Designing a minibinder against a Faecalibacillus intestinalis sensor kinase domain

The site to be covered is a mostly helical surface where nonpolar and aromatic side chains lie among polar and charged ones. A binder must bury the greasy patches while leaving the neighboring polar groups with partners or access to water. The target is the sensor histidine kinase NatK-like C-terminal domain-containing protein of Faecalibacillus intestinalis, and the binder is a 67-residue miniprotein that meets it with two helices. All structures and changes in binding described here are computed by modelling the interface, and none is measured.

Target sequence: MIDIQEALIYLKRIDDSSKNKDDFVNTGNTVISSILNYFIKNALSKGVSVDYSIKIPEEISIEPFDISRILINVLQNSIEAIEKCSNDKYLDIKMKYDKNILYIMVKNTYNSTITKIDGNLLTTKKDKRNHGIGIQSIKNSVDKYDGTMEYIYDDRYFKTYIMLYLK

Starting binder sequence: MKKTYEQLSKKQKRQVKQFAIVAKWYLEEYLEALSSGESSEEEVENALQNLLIFLEIFKNFLEKIMN

Folding the sequences together gives this model.
Amino acid sequence: MIDIQEALIYLKRIDDSSKNKDDFVNTGNTVISSILNYFIKNALSKGVSVDYSIKIPEEISIEPFDISRILINVLQNSIEAIEKCSNDKYLDIKMKYDKNILYIMVKNTYNSTITKIDGNLLTTKKDKRNHGIGIQSIKNSVDKYDGTMEYIYDDRYFKTYIMLYLK
Amino acid sequence: MKKTYEQLSKKQKRQVKQFAIVAKWYLEEYLEALSSGESSEEEVENALQNLLIFLEIFKNFLEKIMN
Repeated sequence: MIDIQEALIYLKRIDDSSKNKDDFVNTGNTVISSILNYFIKNALSKGVSVDYSIKIPEEISIEPFDISRILINVLQNSIEAIEKCSNDKYLDIKMKYDKNILYIMVKNTYNSTITKIDGNLLTTKKDKRNHGIGIQSIKNSVDKYDGTMEYIYDDRYFKTYIMLYLK
Repeated sequence: MKKTYEQLSKKQKRQVKQFAIVAKWYLEEYLEALSSGESSEEEVENALQNLLIFLEIFKNFLEKIMN
């Protein structure tokens, strides 16, 4: 039925196509781009509809670990929330830099009927005592840059807004 | 043919060092969580998860520039 040689050629073409999908964002900031591309790929592989708009200069004065900690924790929490939805799976990632302020907005669908929302929003991990270290890590990095972190949600969407004052 | 580290450009070598420094910070956070008498099991698990995620990101970057 299937020619082994044709199957190998087909698998090679699929592999090459997957590699091309790994370059969704190219901001000139390699750490940020690599993190965003990892999570965009991860979301797409799970059937999530993904939008993104990243408008930042190549050089911004934020330590790579601080921005990594913010992005990984926010985006991982978003993916976990989306995974609890049965069919409405959406992720929107926006970053903008203007006048020494870095703006980050992450919007995701979530299951509002099973999600408990309190001071540690989207910490629906099995922690009945609200001991989410990811949220504290985000707050620590935001505070270092005199920034703010705000949550806005309705029955369908959960939005995280972060502002960092660089320099 | 894959490249070795020595064949990378000066800019690429700086990028690799930047990823390595971030990985070191994640490893240190995990080790602190392990050694702390105050850390919960969830805190240890979260620190490990973040380390492993970033290491995969770093690995993907290395594969991209060394291929």

Swaps are always in the binder. Each candidate is built from and compared with the baseline, the best design up to that point.

1. The first candidate combines Q18I, V22I and Y26L on the first helix. Q18 rests against target V31 and P64, V22 against target P64 and F65, and Y26 lies on target F65 and S68 while hydrogen bonding to S68 and the R69 backbone. Predicted binding is weaker, so the starting design remains the baseline. I22 adds a contact with V31, but I18 loses its own, and L26 has no lasting contact with the target. Leucine may lack the reach needed at 26, although the three effects cannot be separated.

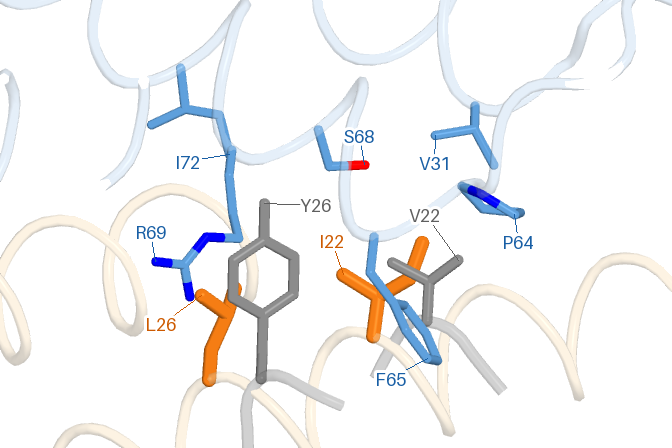
V22I and Y26L near target V31, P64, F65, S68, R69 and I72, with old side chains gray, new ones orange and target residues blue. Only one of the repeated predictions is pictured each time, with dashes for its possible hydrogen bonds; the description keeps to bonds found in a majority of the models.

2. N46D and E56K alter charges on the second helix, where N46 touches target I133 and E56 lies against target Y38. Predicted affinity decreases sharply, and both swaps are dropped. The binder shifts position, D46 only grazes I133, and binder Y26 no longer nestles against target S68, though K56 still meets Y38. A carboxylate beside nonpolar I133 may be costly, but the charge reversal at 56 could also contribute.

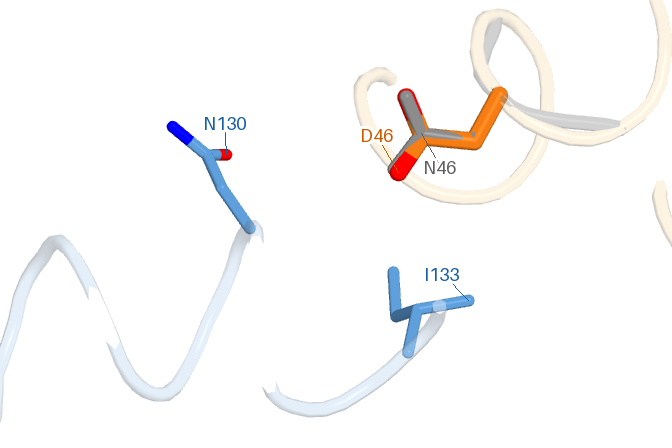
N46D near target N130 and I133, with the old binder laid onto the new pose.

3. Next come F19M, I53Y and E56F. F19 covers target T30, V31 and S34, I53 sits among target Y38, F39, I72 and Q76, and E56 adjoins Y38. This candidate is predicted to bind far more weakly and is discarded. No reliable binding arrangement emerges, so its contacts cannot be read. Tyrosine may be too bulky for the space that I53 fills, and methionine gives up the broad ring of F19.

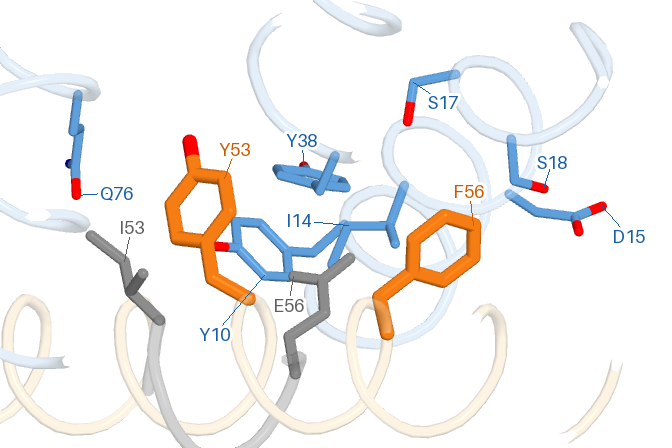
I53Y and E56F, shown with target Y10, I14, D15, S17, S18, Y38 and Q76.

4. Q18V and E29D each shorten a side chain. Q18 spans target V31 and P64, and E29 forms a salt bridge with target R69. The pair is expected to hurt greatly, and the baseline stands. V18 touches only P64, while D29 keeps the salt bridge. Such modest contact changes do not explain so large a loss. Valine and aspartate are both poorer helix formers than the residues they replace, which may play a part.

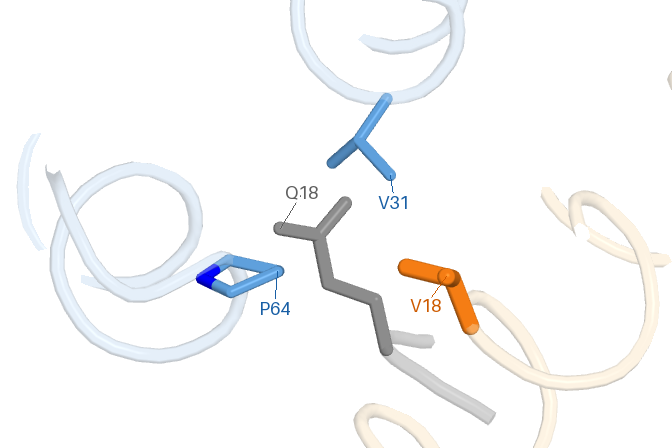
Q18V beside target V31 and P64.

5. This candidate carries Y5F, Q18E and N46H. Y5 lies in a loop without a stable target contact, Q18 meets target V31 and P64, and N46 leans on target I133. Predicted affinity increases, and all three swaps enter the baseline. F5 stays out of the interface, and E18 preserves the contacts of glutamine. H46 keeps I133 and adds a hydrogen bond to target N73, while binder I57 now reaches target I72. Histidine offers both a flat face and polar nitrogens, making it a plausible source of the gain, though it is not tested alone.

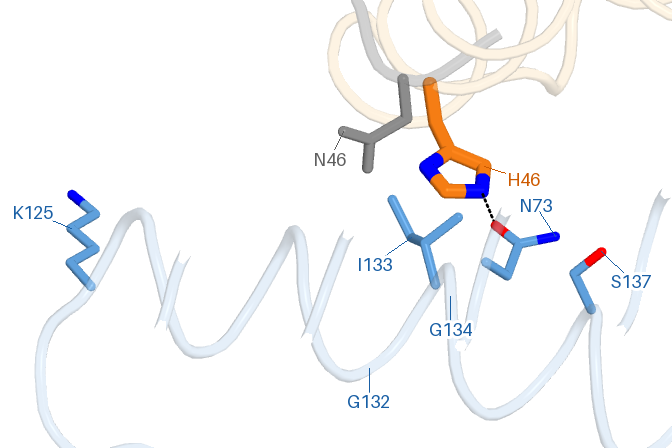
N46H among target N73, K125, G132, I133, G134 and S137.

6. Q15N shortens a residue that touches and hydrogen bonds to target T30, and F54Q replaces a ring lying on target I72. Together they are predicted to be harmless but no improvement, so neither is kept. N15 retains the T30 interactions, and Q54 still meets I72 while hydrogen bonding to target S68. Binder K11 regains a salt bridge to target E58 that the starting design had, whereas the E18 contact with target V31 and the I57 contact with I72 lapse. Position 54 apparently does not need to be aromatic.

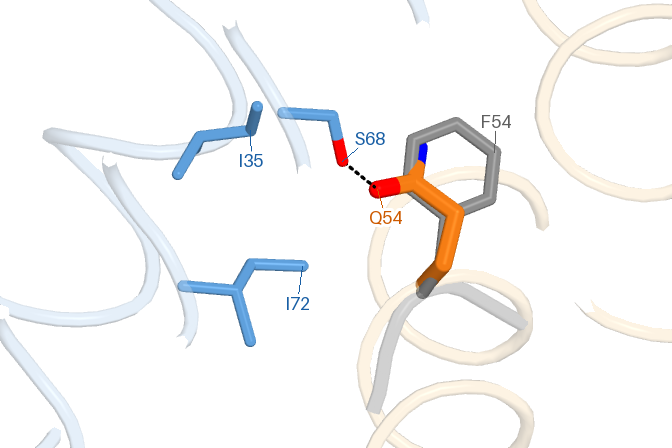
F54Q with target I35, S68 and I72.

7. F19N, V22W and F54A redistribute bulk. F19 lies across target T30, V31 and S34, V22 against target P64 and F65, and F54 against target I72. Predicted binding is much weaker, and the baseline is unchanged. W22 spreads over target V31, I35, P64, F65, S68 and I72, and the K11 salt bridge returns. However, N19 offers only a hydrogen bond to T30, and A54 falls out of contact. Binder Q15 also loses its hydrogen bond, E18 leaves V31, and Y26 fits less closely against S68. The tryptophan probably cannot make up for the missing phenylalanines, and it may crowd its neighbors.

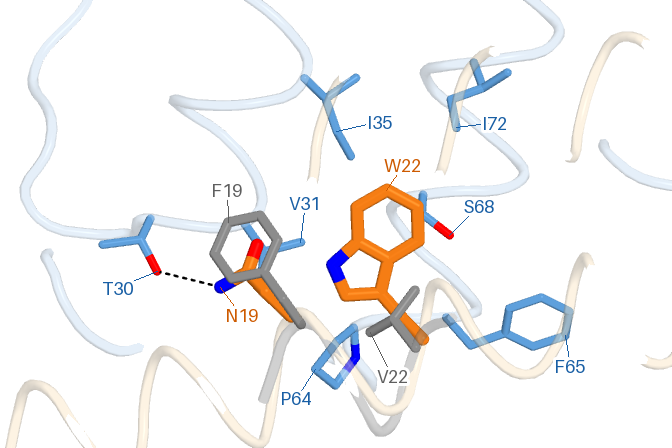
V22W and F19N facing target T30, V31, I35, P64, F65, S68 and I72.

8. F54G, on its own, removes the side chain that covers target I72. Predicted affinity falls steeply, and the swap is rejected. The modelled binder finds no dependable placement. Since glutamine is tolerated here, the likely problem is having no side chain at all, compounded by the tendency of glycine to destabilize a helix.

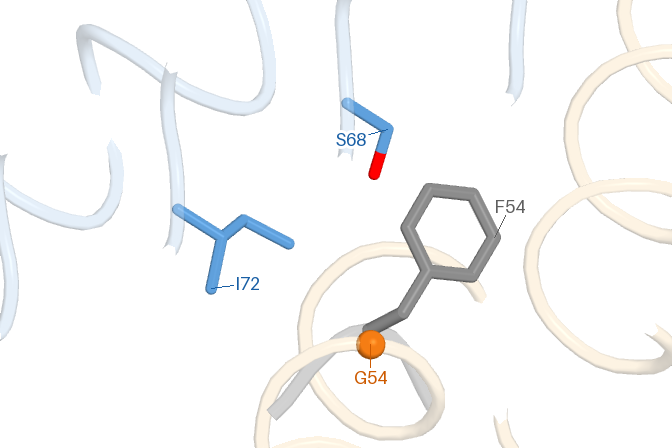
F54G near target S68 and I72.

9. Y26N, E29D and F54T put smaller polar residues at three positions. Y26 engages target F65, S68 and R69, E29 touches F65 and pairs with R69, and F54 meets target I72. The combination is predicted to be very harmful and is set aside. Again the binding geometry is uncertain. Shortening all three side chains plausibly strips too much cover from this stretch of the target.

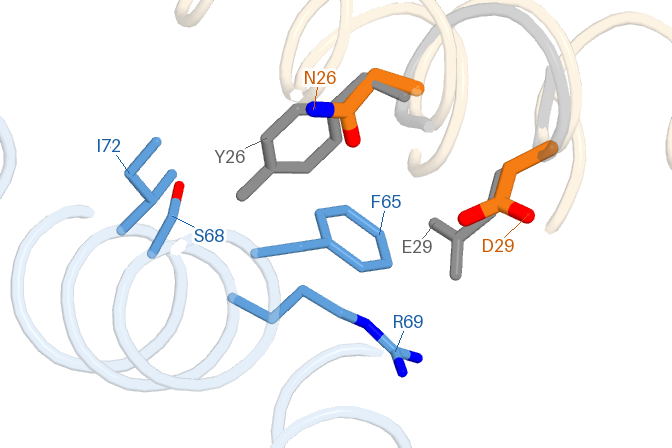
Y26N and E29D near target F65, S68, R69 and I72, with the variant laid onto the earlier design's pose.

10. R14K exchanges one positive residue for another at a first-helix position with no persistent target contact. The candidate is predicted to bind more tightly and becomes the baseline. K14 makes no persistent contact either, so the interface offers no explanation for the gain.

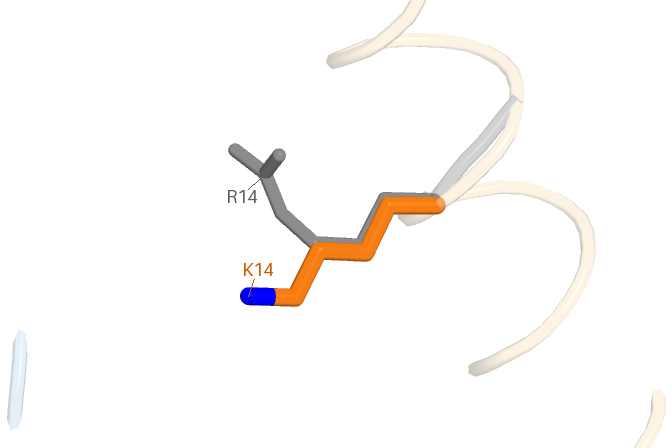
R14K, with no target residue close enough to be drawn.

11. N50L replaces a second-helix asparagine that, in the current baseline, only brushes target I72 and N73. Predicted binding is essentially unchanged, and the swap is not adopted. L50 settles against N73, but a nonpolar contact with a polar amide seems to add little by itself.

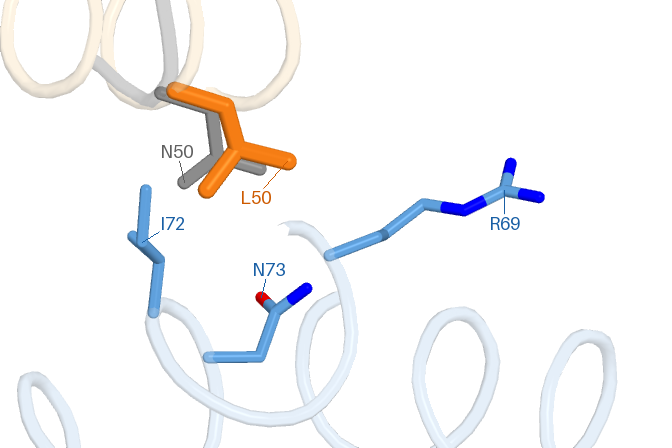
N50L beside target R69, I72 and N73.

12. W25L is now paired with N50L. W25 rests on target F65, and N50 is at the fringe of target I72 and N73. Predicted binding is stronger, and both swaps join the baseline. L25 keeps F65, L50 lies against N73, and binder Y26 gains side-by-side contact with target R69. Because N50L alone makes no difference, the gain points to W25L, at least in the presence of L50. The smaller side chain may let the first helix seat more closely.

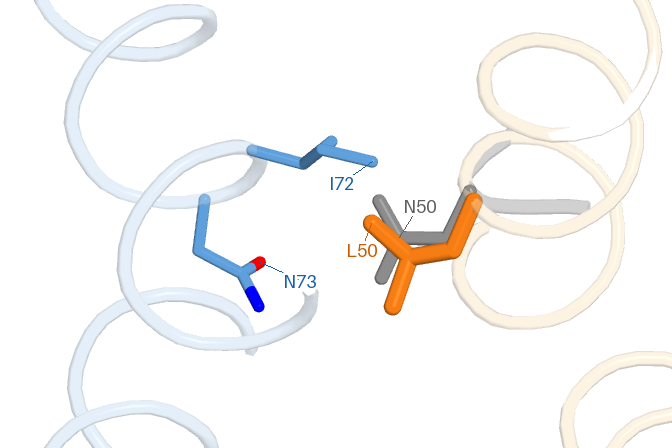
N50L next to target I72 and N73.

13. The swaps here are E18I, Y26T and H46D. E18 touches target V31 and P64, Y26 holds target F65, S68 and R69, and H46 links target N73 and I133. Predicted affinity decreases greatly, and none is retained. I18 keeps only P64, T26 keeps only F65, and D46 meets target I133 and G134 without bonding to N73. Binder L50 and F54 pick up target R69 and S68, respectively, but binder E43 leaves I133, and binder E42 loses a salt bridge to target R129 that the baseline has. Lost contacts on both helices probably add up.

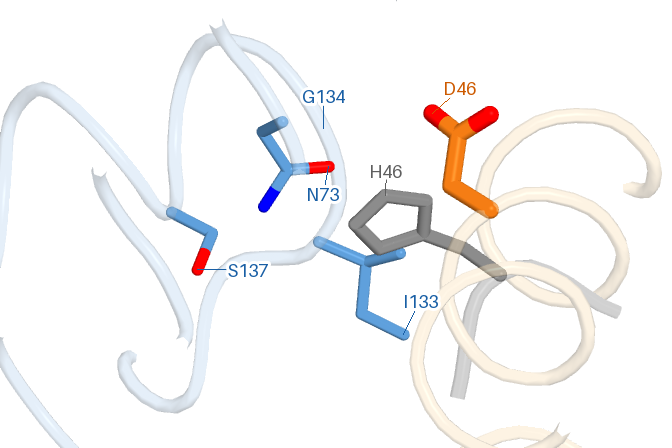
H46D among target N73, I133, G134 and S137.

14. L50Q and I53H make the second helix more polar. L50 touches target N73, and I53 fills the space among target Y38, F39, I72 and Q76. These swaps are expected to hurt, so the baseline holds. Q50 only skims target R69, I72 and N73. H53 keeps Y38 and I72 and hydrogen bonds to Y38, but gives up F39 and Q76, while binder Q49 loses a hydrogen bond to target E80. As position 50 accepts both asparagine and leucine, poorer filling of the largely nonpolar pocket at 53 is the likelier cause.

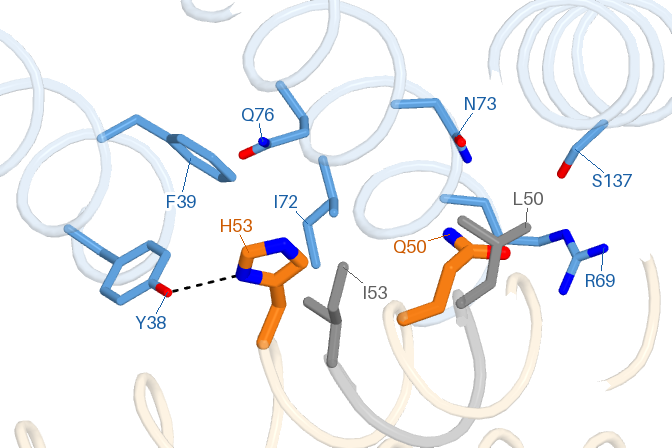
I53H and L50Q with target Y38, F39, R69, I72, N73, Q76 and S137.

15. L25Q and Y26M change neighbors that both touch target F65, with Y26 also contacting and hydrogen bonding to target S68 and R69. Predicted affinity stays about level, and the baseline is retained. Q25 still meets F65, M26 covers F65 and S68 without the hydrogen bonds, and binder F54 gains S68. This suggests that reach matters more at 26 than the tyrosine hydroxyl, since methionine spans a gap that leucine and threonine do not.

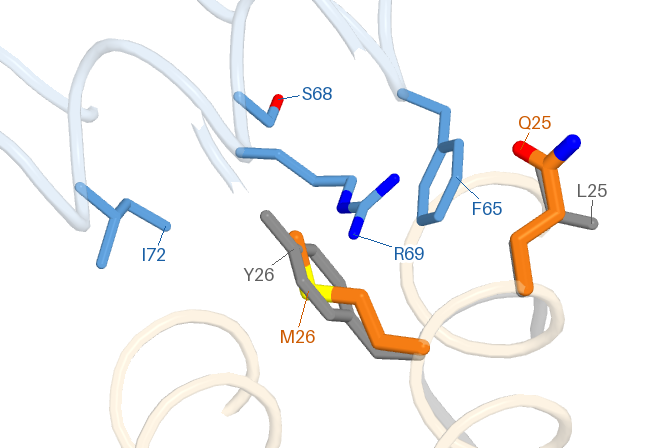
L25Q and Y26M facing target F65, S68, R69 and I72.

16. E18W is combined with E29D. E18 lies on target V31 and P64, and E29 touches target F65 while pairing with target R69. The candidate is predicted to bind more weakly and is not carried forward. W18 contacts only P64 despite its size, and D29 hardly reaches F65 or R69, losing the salt bridge. Aspartate may be too short to pair reliably here, though it is never tested alone.

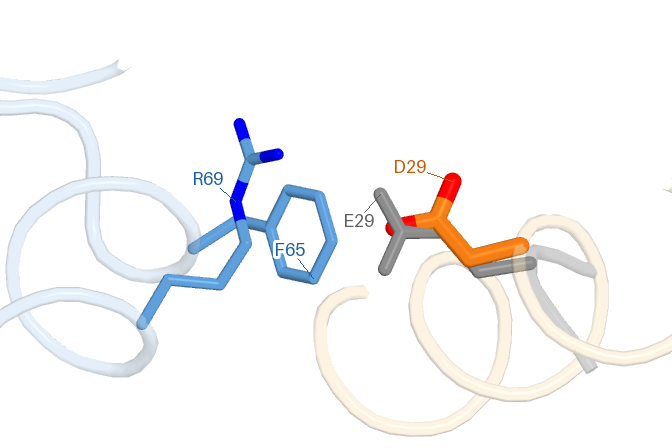
E29D near target F65 and R69.

17. K14R restores arginine at a position that has no sustained contact with the target. The swap is predicted to be neutral, and K14 stays. R14 also remains out of contact. That reversing R14K costs nothing evident casts doubt on any real preference for lysine.

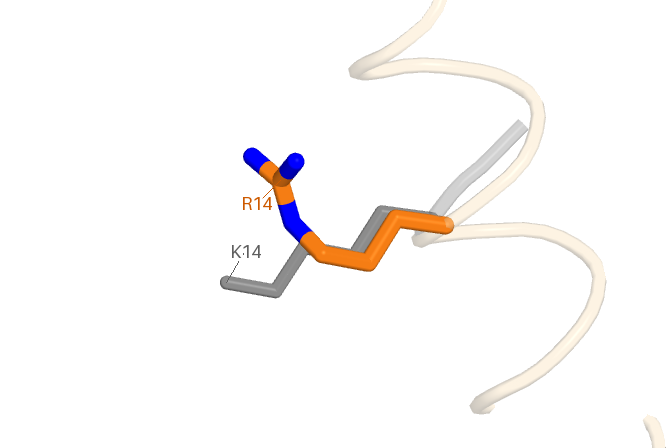
K14R, with no target residue near enough to be shown.

The best design overall is candidate 12, which carries Y5F, R14K, Q18E, W25L, N46H and N50L. Its modelled interface is well defined, and it is predicted to bind far more tightly than the starting design.

Final binder sequence: MKKTFEQLSKKQKKQVKEFAIVAKLYLEEYLEALSSGESSEEEVEHALQLLLIFLEIFKNFLEKIMN

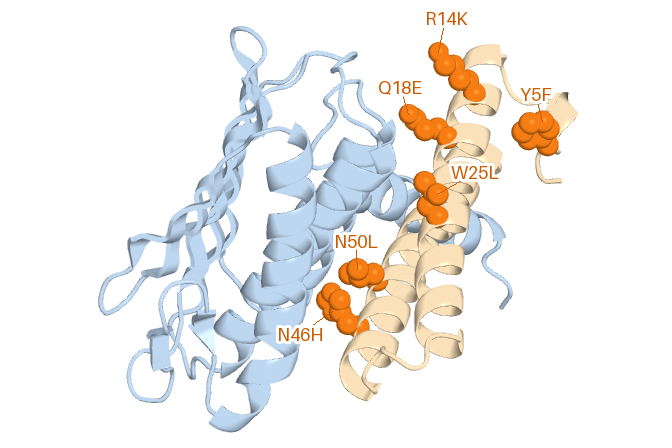
The final complex, with the target pale blue, the binder pale orange and side chains that differ from the start as orange spheres.

For this target, the predictions favor a well-filled nonpolar center with polar partners around it. On the binder's first helix, that means keeping F19 over target T30, V31 and S34, a compact V22 against target P64 and F65, and leucine in preference to tryptophan at 25. Position 26 appears to need a long side chain, such as tyrosine or methionine, that reaches target F65 and S68. Glutamate or glutamine suits 18, and glutamate at 29 pairs with target R69.

On the second helix, the predictions favor I53 in the pocket formed by target Y38, F39, I72 and Q76, with I57 alongside, and a side chain at 54 long enough to cover target I72. Histidine at 46 serves both target N73 and I133, while 50 is tolerant. At the rim, the final model pairs binder K11, E42 and K64 with target E58, R129 and D23, respectively, though these positions are never varied.

The clearest thing to avoid is glycine at 54. The predictions also disfavor aspartate at 29 or 46, shorter side chains at 26, hydrophobic replacements at 18, removal of the ring at 19, and polar rings at 53, with the caution that each appears only alongside other swaps.